User: Here are a nucleotidyltransferase domain-containing protein from Actinomycetota and an antibody Fv designed against it.

Target: MSAPPTPAEVVARRLTERAQLLEEAKAFALGLDPGLEVRWVCVFGSVARGDFNAYSDIDVLVVAEGFPQRYQDRLEALGWPTPGRVEPVAWTSMEYRSRLQRQDAIALEALESGVCLVGEPPAGAS

Starting design: VH: QVQLQQSGPELVRPGVSVKISCKGSGYTFTDYFMHWVKQSHAESLEWIGVISPKSGLINYNQKFKDKATMTVDISSSTAYLELARLTSEDSAIYYCAREDDEGRAFDYWGQGTLVTVSS VL: DIVMTQTPKFLLVSAGDKVTITCKASQSDVKYLTWYQQKPGQSPKLLIYYISNRYAGVPDRFTGSGYGTDFTFTISTVQAEDLAVYFCQQSNATSRTFGGGTKVEIK

Modelled complex:
């Protein structure tokens, strides 16, 4: 039985845990089918913010041009049910831009404070 | 019109199994995940699980993993829920529900199937 | 698993009153929060998804808001046909969890 961790030990453990979760998200992103034509993959939510807990999912926005029209087909193309804790959100570039224009909370959080894994946010078109 | 039509009420004895059907019409059955939900008493909705009719992949709520079996028959656009070894705790209304394309919400629900387990 | 704590359990109101219902999640990652209405003898019906988006045909008096763990559903001017039980639901790719429901009655 070890002594309780110090505050410094707690912070270091939290940073290590966050890095492990980000590596899981990165592995997911790098494993995506090239046929999807992925433009941007970004971690958002509590893992990106650092306020996750032991049960938190890893929220991952995937913006890709090659997604099927039906959302359920997109999830299956991403490997649903995904192993581990990855929770994907699957949008086309047009859908991302439309949601950003409407000030969608996920789109704003991903853009403003997300951790980019692949690519970059699609440029706004008007 | 999207419609989910469930089989009729079941009055059964403890220990037997029951199989509930849910026929989808007015949409492409394989395009949408199908869920099952238990309503015990007026205030208790519990998610049982989800099945993809296209791929056959299933995810159960762990609470129901040994109680419920979900299947589909694509040729008849019908989802099934089988409940095994019924007890009085299984008496409830059971709903099928279709997952919405954008929101991870249930946009259409069946009318419900009342299962009554009586000794 | 995420627990959704819904309050109040019961409201008795007059037509024209504002109704406020709260759901609190046991963890801060709830992004997919949905509100359903279940009228007597009927199946639940979708009102609001993604925290604040009204489903097609849902009147403007129904609104949702929230962030993190605290989510609010409001009926701005309640009408007699709004008598129902209201449920919140969180969802993610693999699971769904419902709140305990709020019965709204109109006097």
């Amino acid at each position: 039985m070890s002594a309780p961790p110090t505050p410094a030990e707690v912070v270091a453990r939290r940073l290590t845990e966050r890095a492990q979760l980000l590596e899981e998200a990165k592995a997911f992103a790098l494993g995506l089918d090239p046929g999807l034509e992925v433009r941007w993959v970004c971690v958002f939510g509590s893992v990106a913010r650092g306020d996750f807990n032991a049960y938190s999912d890893i929220d991952v926005l995937v913006v890709a041009e090659g997604f099927p029209q039906r959302y359920q087909d997109r999830l299956e193309a991403l490997g649903w049910p995904t192993p581990g804790r990855v929770e994907p959100v699957a949008w086309t570039s047009m859908e991302y831009r439309s949601r950003l224009q409407r000030q969608d909370a996920i789109a704003l959080e991903a853009l403003e404070s997300g951790v980019c894994l692949v690519g970059e946010p699609p440029a706004g078109a008007s | 019109q999207v419609q989910l039509q469930q089989s009729g009420p079941e009055l059964v004895r403890p220990g037997v199994s029951v199989k509930i059907s849910c026929k989808g019409s007015g949409y492409t059955f394989t395009d949408y995940f199908m869920h099952w939900v238990k309503q015990s008493h007026a205030e208790s909705l519990e998610w049982i699980g989800v099945i993809s009719p296209k791929s056959g992949l299933i995810n159960y709520n762990q609470k129901f993993k040994d109680k419920a079996t979900m299947t589909v028959d694509i040729s008849s656009s019908t989802a099934y829920l089988e409940l095994a070894r019924l007890t009085s705790e299984d008496s409830a209304i059971y709903y099928c529900a279709r997952e919405d394309d954008e929101g991870r919400a249930f946009d259409y629900w069946g009318q419900g199937t009342l299962v009554t387990v009586s000794s | 698993d995420i627990v959704m704590t819904q309050t109040p359990k019961f409201l008795l109101v007059s037509a024209g009153d504002k109704v406020t219902i709260t759901c609190k999640a046991s963890q801060s990652d709830v992004k997919y929060l949905t509100w359903y209405q279940q009228k007597p003898g009927q199946s639940p019906k979708l009102l609001i998804y993604y925290i604040s988006n009204r489903y097609a045909g849902v009147p403007d008096r129904f609104t949702g808001s929230g962030y993190g763990t605290d989510f609010t559903f409001t009926i701005s001017t309640v009408q007699a046909e709004d008598l129902a039980v209201y449920f919140c639901q969180q969802s993610n790719a693999t699971s769904r969890t419902f709140g305990g429901g709020t019965k709204v009655e109109i006097k």

How does the design sit?

Advisor: All structures and binding outcomes here come from computation, not measurement. Numbering is sequential along each chain; binder residues carry VH or VL, and unprefixed residues are the target's.

VH F33 lies against Q72, E76 and W80, while VH K54 and VH D101 form salt bridges with D73 and R70, respectively. VL D29 hydrogen-bonds to S46 and pairs with R49, and VL K31 and VL Y32 rest against I106.

User: What happens in the first round, with VH K54→S/L57→Y?

Advisor: Predicted binding is sharply reduced. VH K54 pairs with D73 and VH L57 covers W80 and P81, but the variant cannot be placed reliably. Serine cannot keep that salt bridge, though either mutation could be responsible.

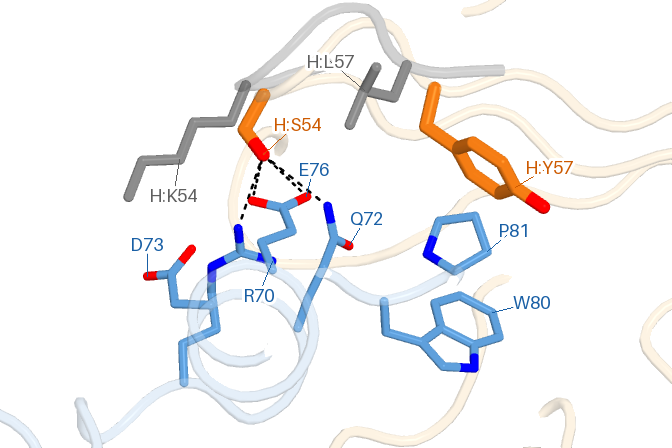
VH K54→S/L57→Y near D73, W80 and P81, with old side chains gray, new ones orange and target residues blue. Each close-up shows one of several predicted models, with close polar atoms joined by dashes; the text goes by what most predictions agree on, which may be fewer bonds.

User: And VH F33→V/E102→D?

Advisor: The modelled interface deteriorates badly, leaving no dependable pose. VH E102 has no steady contact in the starting design, so suspicion falls on valine being too small to replace the ring against Q72, E76 and W80.

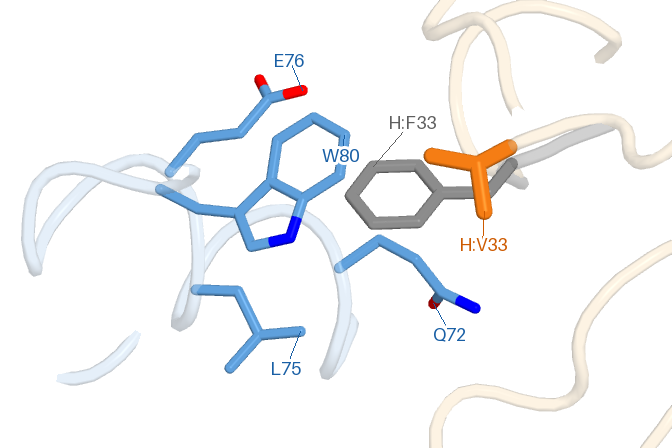
VH F33→V near Q72, E76 and W80, with the variant laid onto the earlier pose.

User: What about VH D101→I/VL Y32→K?

Advisor: It comes out behind in the prediction. Isoleucine touches R70 and bonds to Y71 backbone to backbone, but gives up the salt bridge. Lysine loses the tyrosine's contact with hydrophobic I106. Both losses plausibly matter, and the start remains the running best.

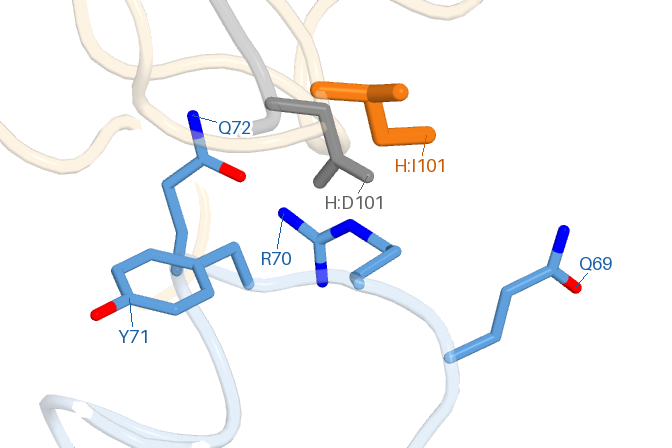
VH D101→I beside R70, Y71 and Q72.

User: How does VH L57→I/VL A93→S fare?

Advisor: The modelled interaction gets stronger, making this the running best. VH I57 covers W80 and P81 as leucine does. VL S93 rests against E87, replacing the alanine's backbone hydrogen bonds to W80 and E87. Elsewhere, VL gains packing against S56, G45 and D104, but loses contact with F44 and a hydrogen bond to D57. These exchanges do not clearly explain the gain.

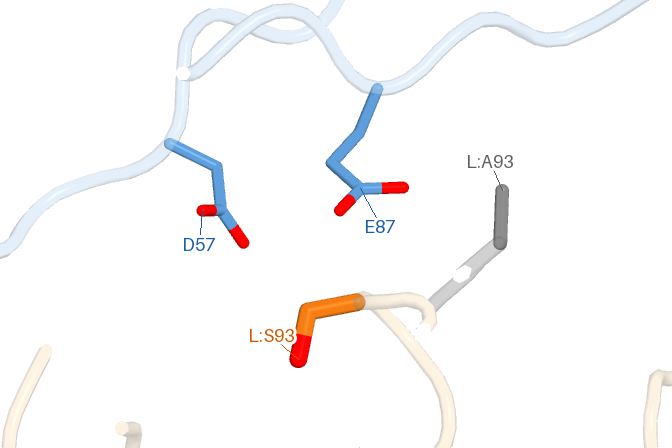
VL A93→S near D57 and E87, with the old binder laid onto the new pose.

User: What does VH Y32→H/VL D29→N do?

Advisor: It is predicted to weaken binding greatly, and its placement is uncertain. In the running best, VH Y32 only grazes R70 and Q72, whereas VL D29 hydrogen-bonds to S46 and pairs with R49. Removing that negative charge is the likelier cause, though it is not tested alone.

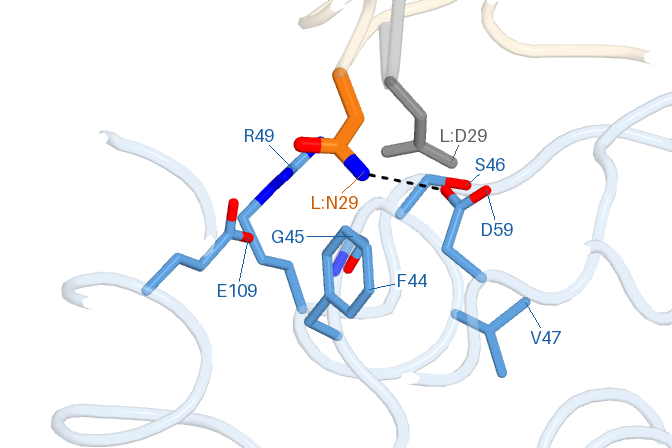
VL D29→N near S46, R49 and D59.

User: And VL N92→D/T94→L?

Advisor: This falls far behind in the prediction, without a trustworthy pose. VL N92 only brushes D57, D59 and E87, though an aspartate could be repelled there. VL T94 lies against W80 and hydrogen-bonds to it, and leucine lacks the hydroxyl for that bond.

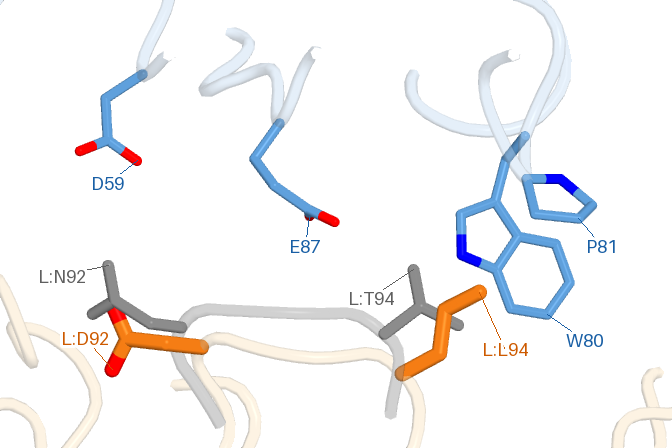
VL N92→D/T94→L near D59, W80 and E87.

User: What about VL K31→Y/N92→D?

Advisor: Predicted binding is improved, and both mutations join the running best. VL K31 pairs with E109 but puts a positive charge near R49. Tyrosine hydrogen-bonds to both and settles against F44 and I106, which seems a better match for this partly charged, partly hydrophobic site. VL D92 merely skims E87. Its acceptance here points toward VL T94→L as the previous round's problem, without proving it.

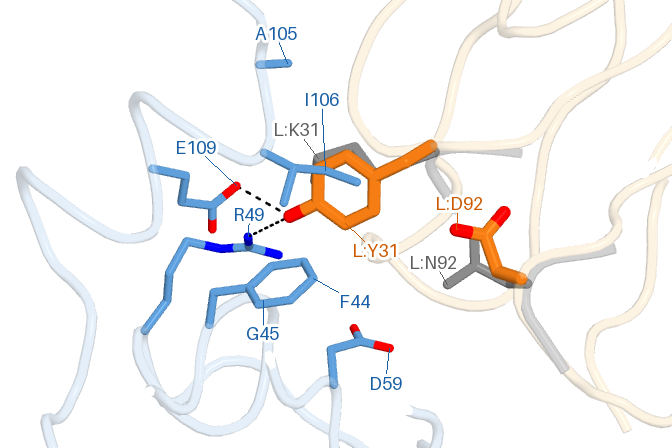
VL K31→Y/N92→D with F44, R49, D59, I106 and E109.

User: How does VH D100→Y/VL Y31→V compare?

Advisor: The modelled interaction gets much weaker, and no reliable arrangement emerges. Valine has neither the ring nor the hydroxyl that VL Y31 uses. VH D100 hardly reaches Q72, but a bulky replacement could also contribute.

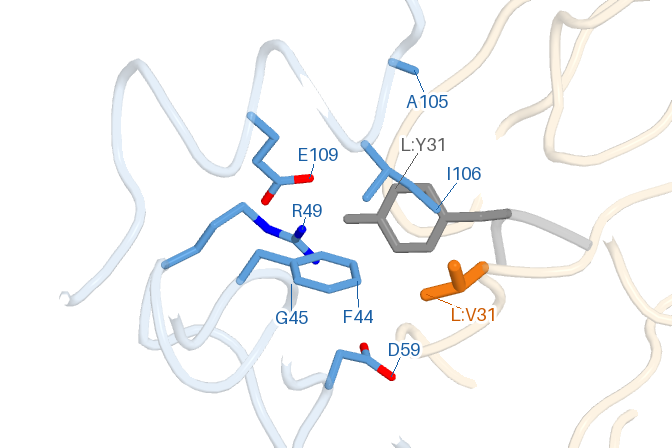
VL Y31→V near F44, R49, I106 and E109.

User: And VL Q27→N/Y32→M?

Advisor: Predicted binding is greatly reduced. The shorter VL N27 contacts N53 and Y55 but loses glutamine's hydrogen bond to the Y55 backbone. Methionine only grazes V89 and I106, where tyrosine sits against I106. Hydrogen bonds from VL S28 to R49 and from VL D29 to the S46 backbone also disappear, suggesting a disturbance along this binder loop.

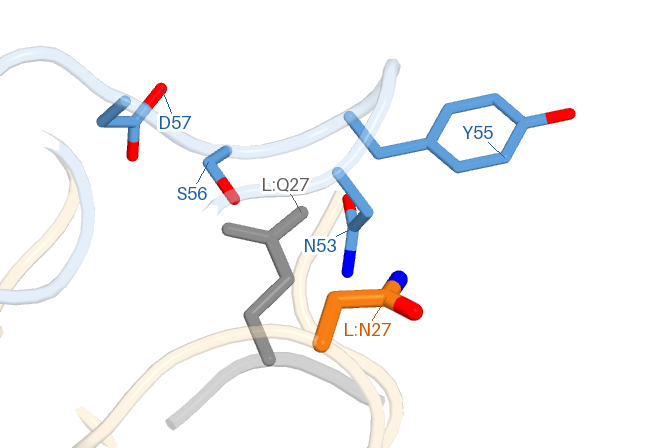
VL Q27→N beside N53, Y55 and S56.

User: What happens with VL Y31→R/S93→H?

Advisor: The modelled interface deteriorates severely, and the new contacts cannot be read with confidence. Arginine removes the ring against F44 and returns a positive charge near R49, although the earlier lysine holds a pose with that charge. Histidine may also crowd D57 and E87, which VL S93 touches lightly.

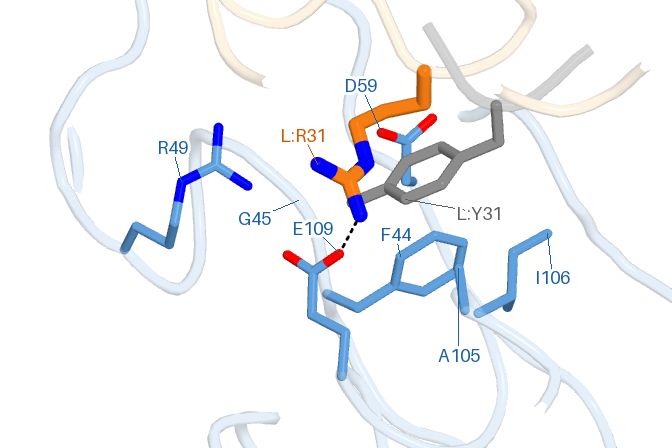
VL Y31→R near F44, R49 and E109.

User: And VH R104→V/VL Y50→K?

Advisor: The pair is predicted to weaken binding substantially. Valine loses the arginine's hydrogen bonds to Y71 and the P88 backbone. Lysine gives up the tyrosine's bond to D104 and sits near R99, where repulsion is likely. The pose shifts, and VL bonds to Y55 and R49 go too.

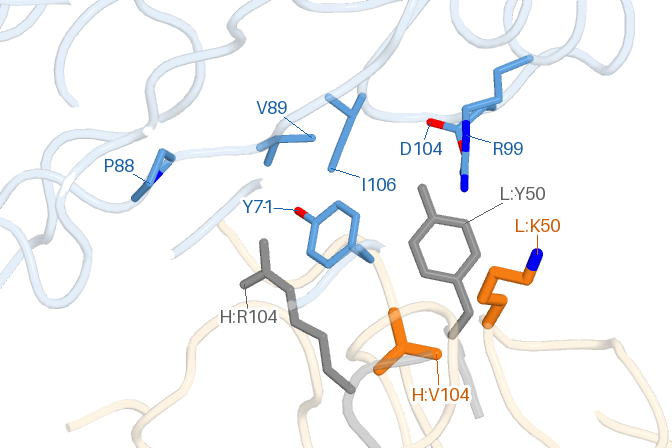
VH R104→V/VL Y50→K with Y71, P88, R99 and D104.

User: What about VH F33→W/VL Q27→V?

Advisor: It comes out ahead in the prediction and becomes the running best. Tryptophan keeps the contacts with Q72 and W80, reaches L75 and E76, and adds a backbone hydrogen bond to Q72. Unlike phenylalanine, it can also donate a side-chain hydrogen bond to E76. VL V27 trades a bond to the Y55 backbone for packing against that residue, while VH E99 and VH D100 regain backbone bonds to Q72. The larger ring plausibly helps, but the mutations are not separated.

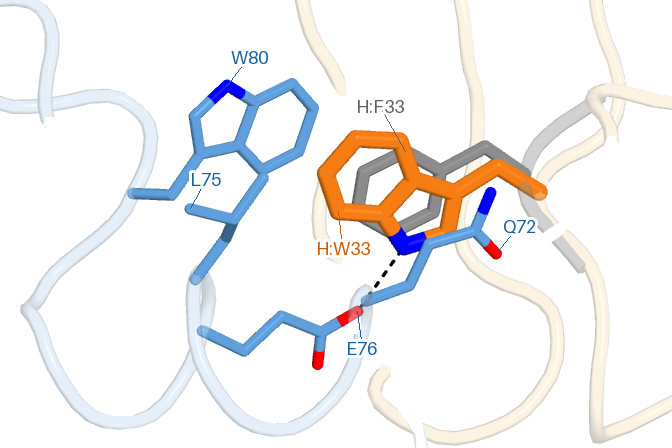
VH F33→W beside Q72, L75, E76 and W80.

User: How does VH K54→Y/E102→V fare?

Advisor: The modelled interaction becomes far weaker, with no credible placement. In the running best, VH K54 pairs with D73, and VH E102 now pairs with R99 and touches Y71. Neutral replacements cannot make these salt bridges, which probably outweighs any relief of repulsion from E95.

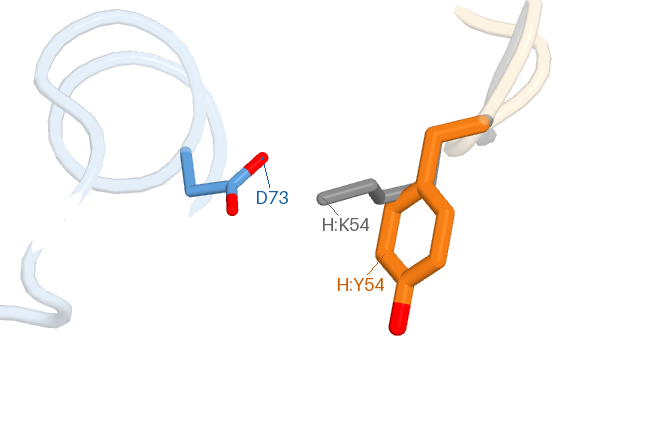
VH K54→Y near D73, with the variant laid onto the earlier pose.

User: And VH W33→R/I57→V?

Advisor: Predicted binding is reduced. Arginine still reaches Q72 and W80 but loses L75 and E76, despite a charge that might suit the glutamate. The shorter VH V57 keeps W80 and P81 but also loses E76. Thinner coverage of this helix may explain the decline.

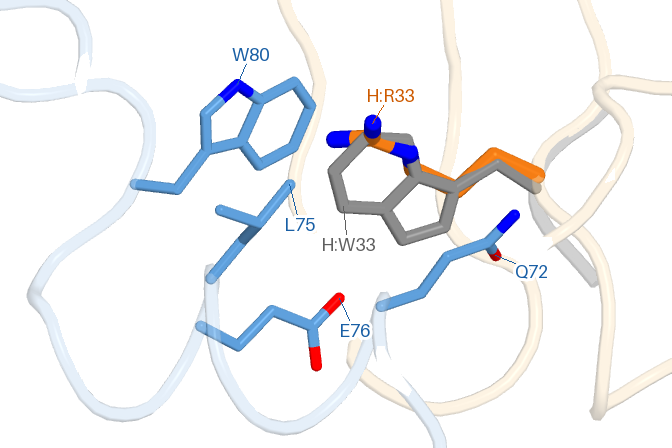
VH W33→R beside Q72, L75, E76 and W80.

User: Which design is best overall?

Advisor: The one carrying VH F33→W/L57→I and VL Q27→V/K31→Y/N92→D/A93→S, which comes out far ahead of the start in the prediction, with a confidently modelled interface.

Final design: VH: QVQLQQSGPELVRPGVSVKISCKGSGYTFTDYWMHWVKQSHAESLEWIGVISPKSGIINYNQKFKDKATMTVDISSSTAYLELARLTSEDSAIYYCAREDDEGRAFDYWGQGTLVTVSS VL: DIVMTQTPKFLLVSAGDKVTITCKASVSDVYYLTWYQQKPGQSPKLLIYYISNRYAGVPDRFTGSGYGTDFTFTISTVQAEDLAVYFCQQSDSTSRTFGGGTKVEIK

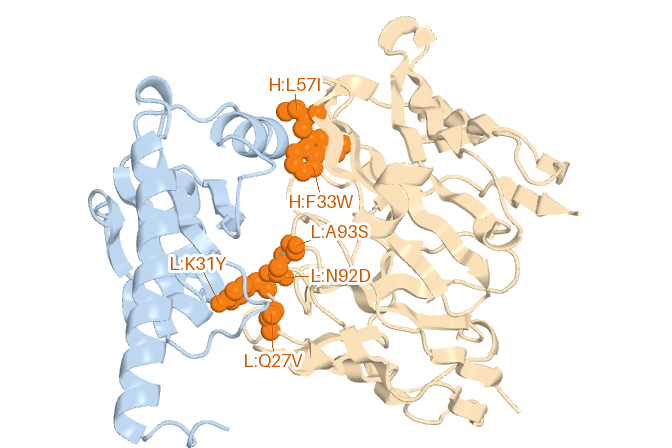
The final complex, with the target pale blue, the binder pale orange and side chains that differ from the start as orange spheres.

User: What does this target want from a binder?

Advisor: Because the mutations come in pairs, individual preferences are inferences. The predictions favor aromatics that also hydrogen-bond: tryptophan at VH 33 against Q72, L75, E76 and W80, and tyrosine at VL 31 among F44, R49, I106 and E109. They also favor isoleucine at VH 57 over W80 and P81, and tyrosines at VL 32 and VL 50 near I106.

Around these, they favor keeping the salt bridges of VH K54, VH D101 and VH E102 with D73, R70 and R99, and the hydrogen bonds of VH R104, VL D29 and VL T94 with P88, S46 and W80. They disfavor shrinking the aromatics, replacing those polar partners with hydrophobic side chains, and putting positive charge beside R49 or R99.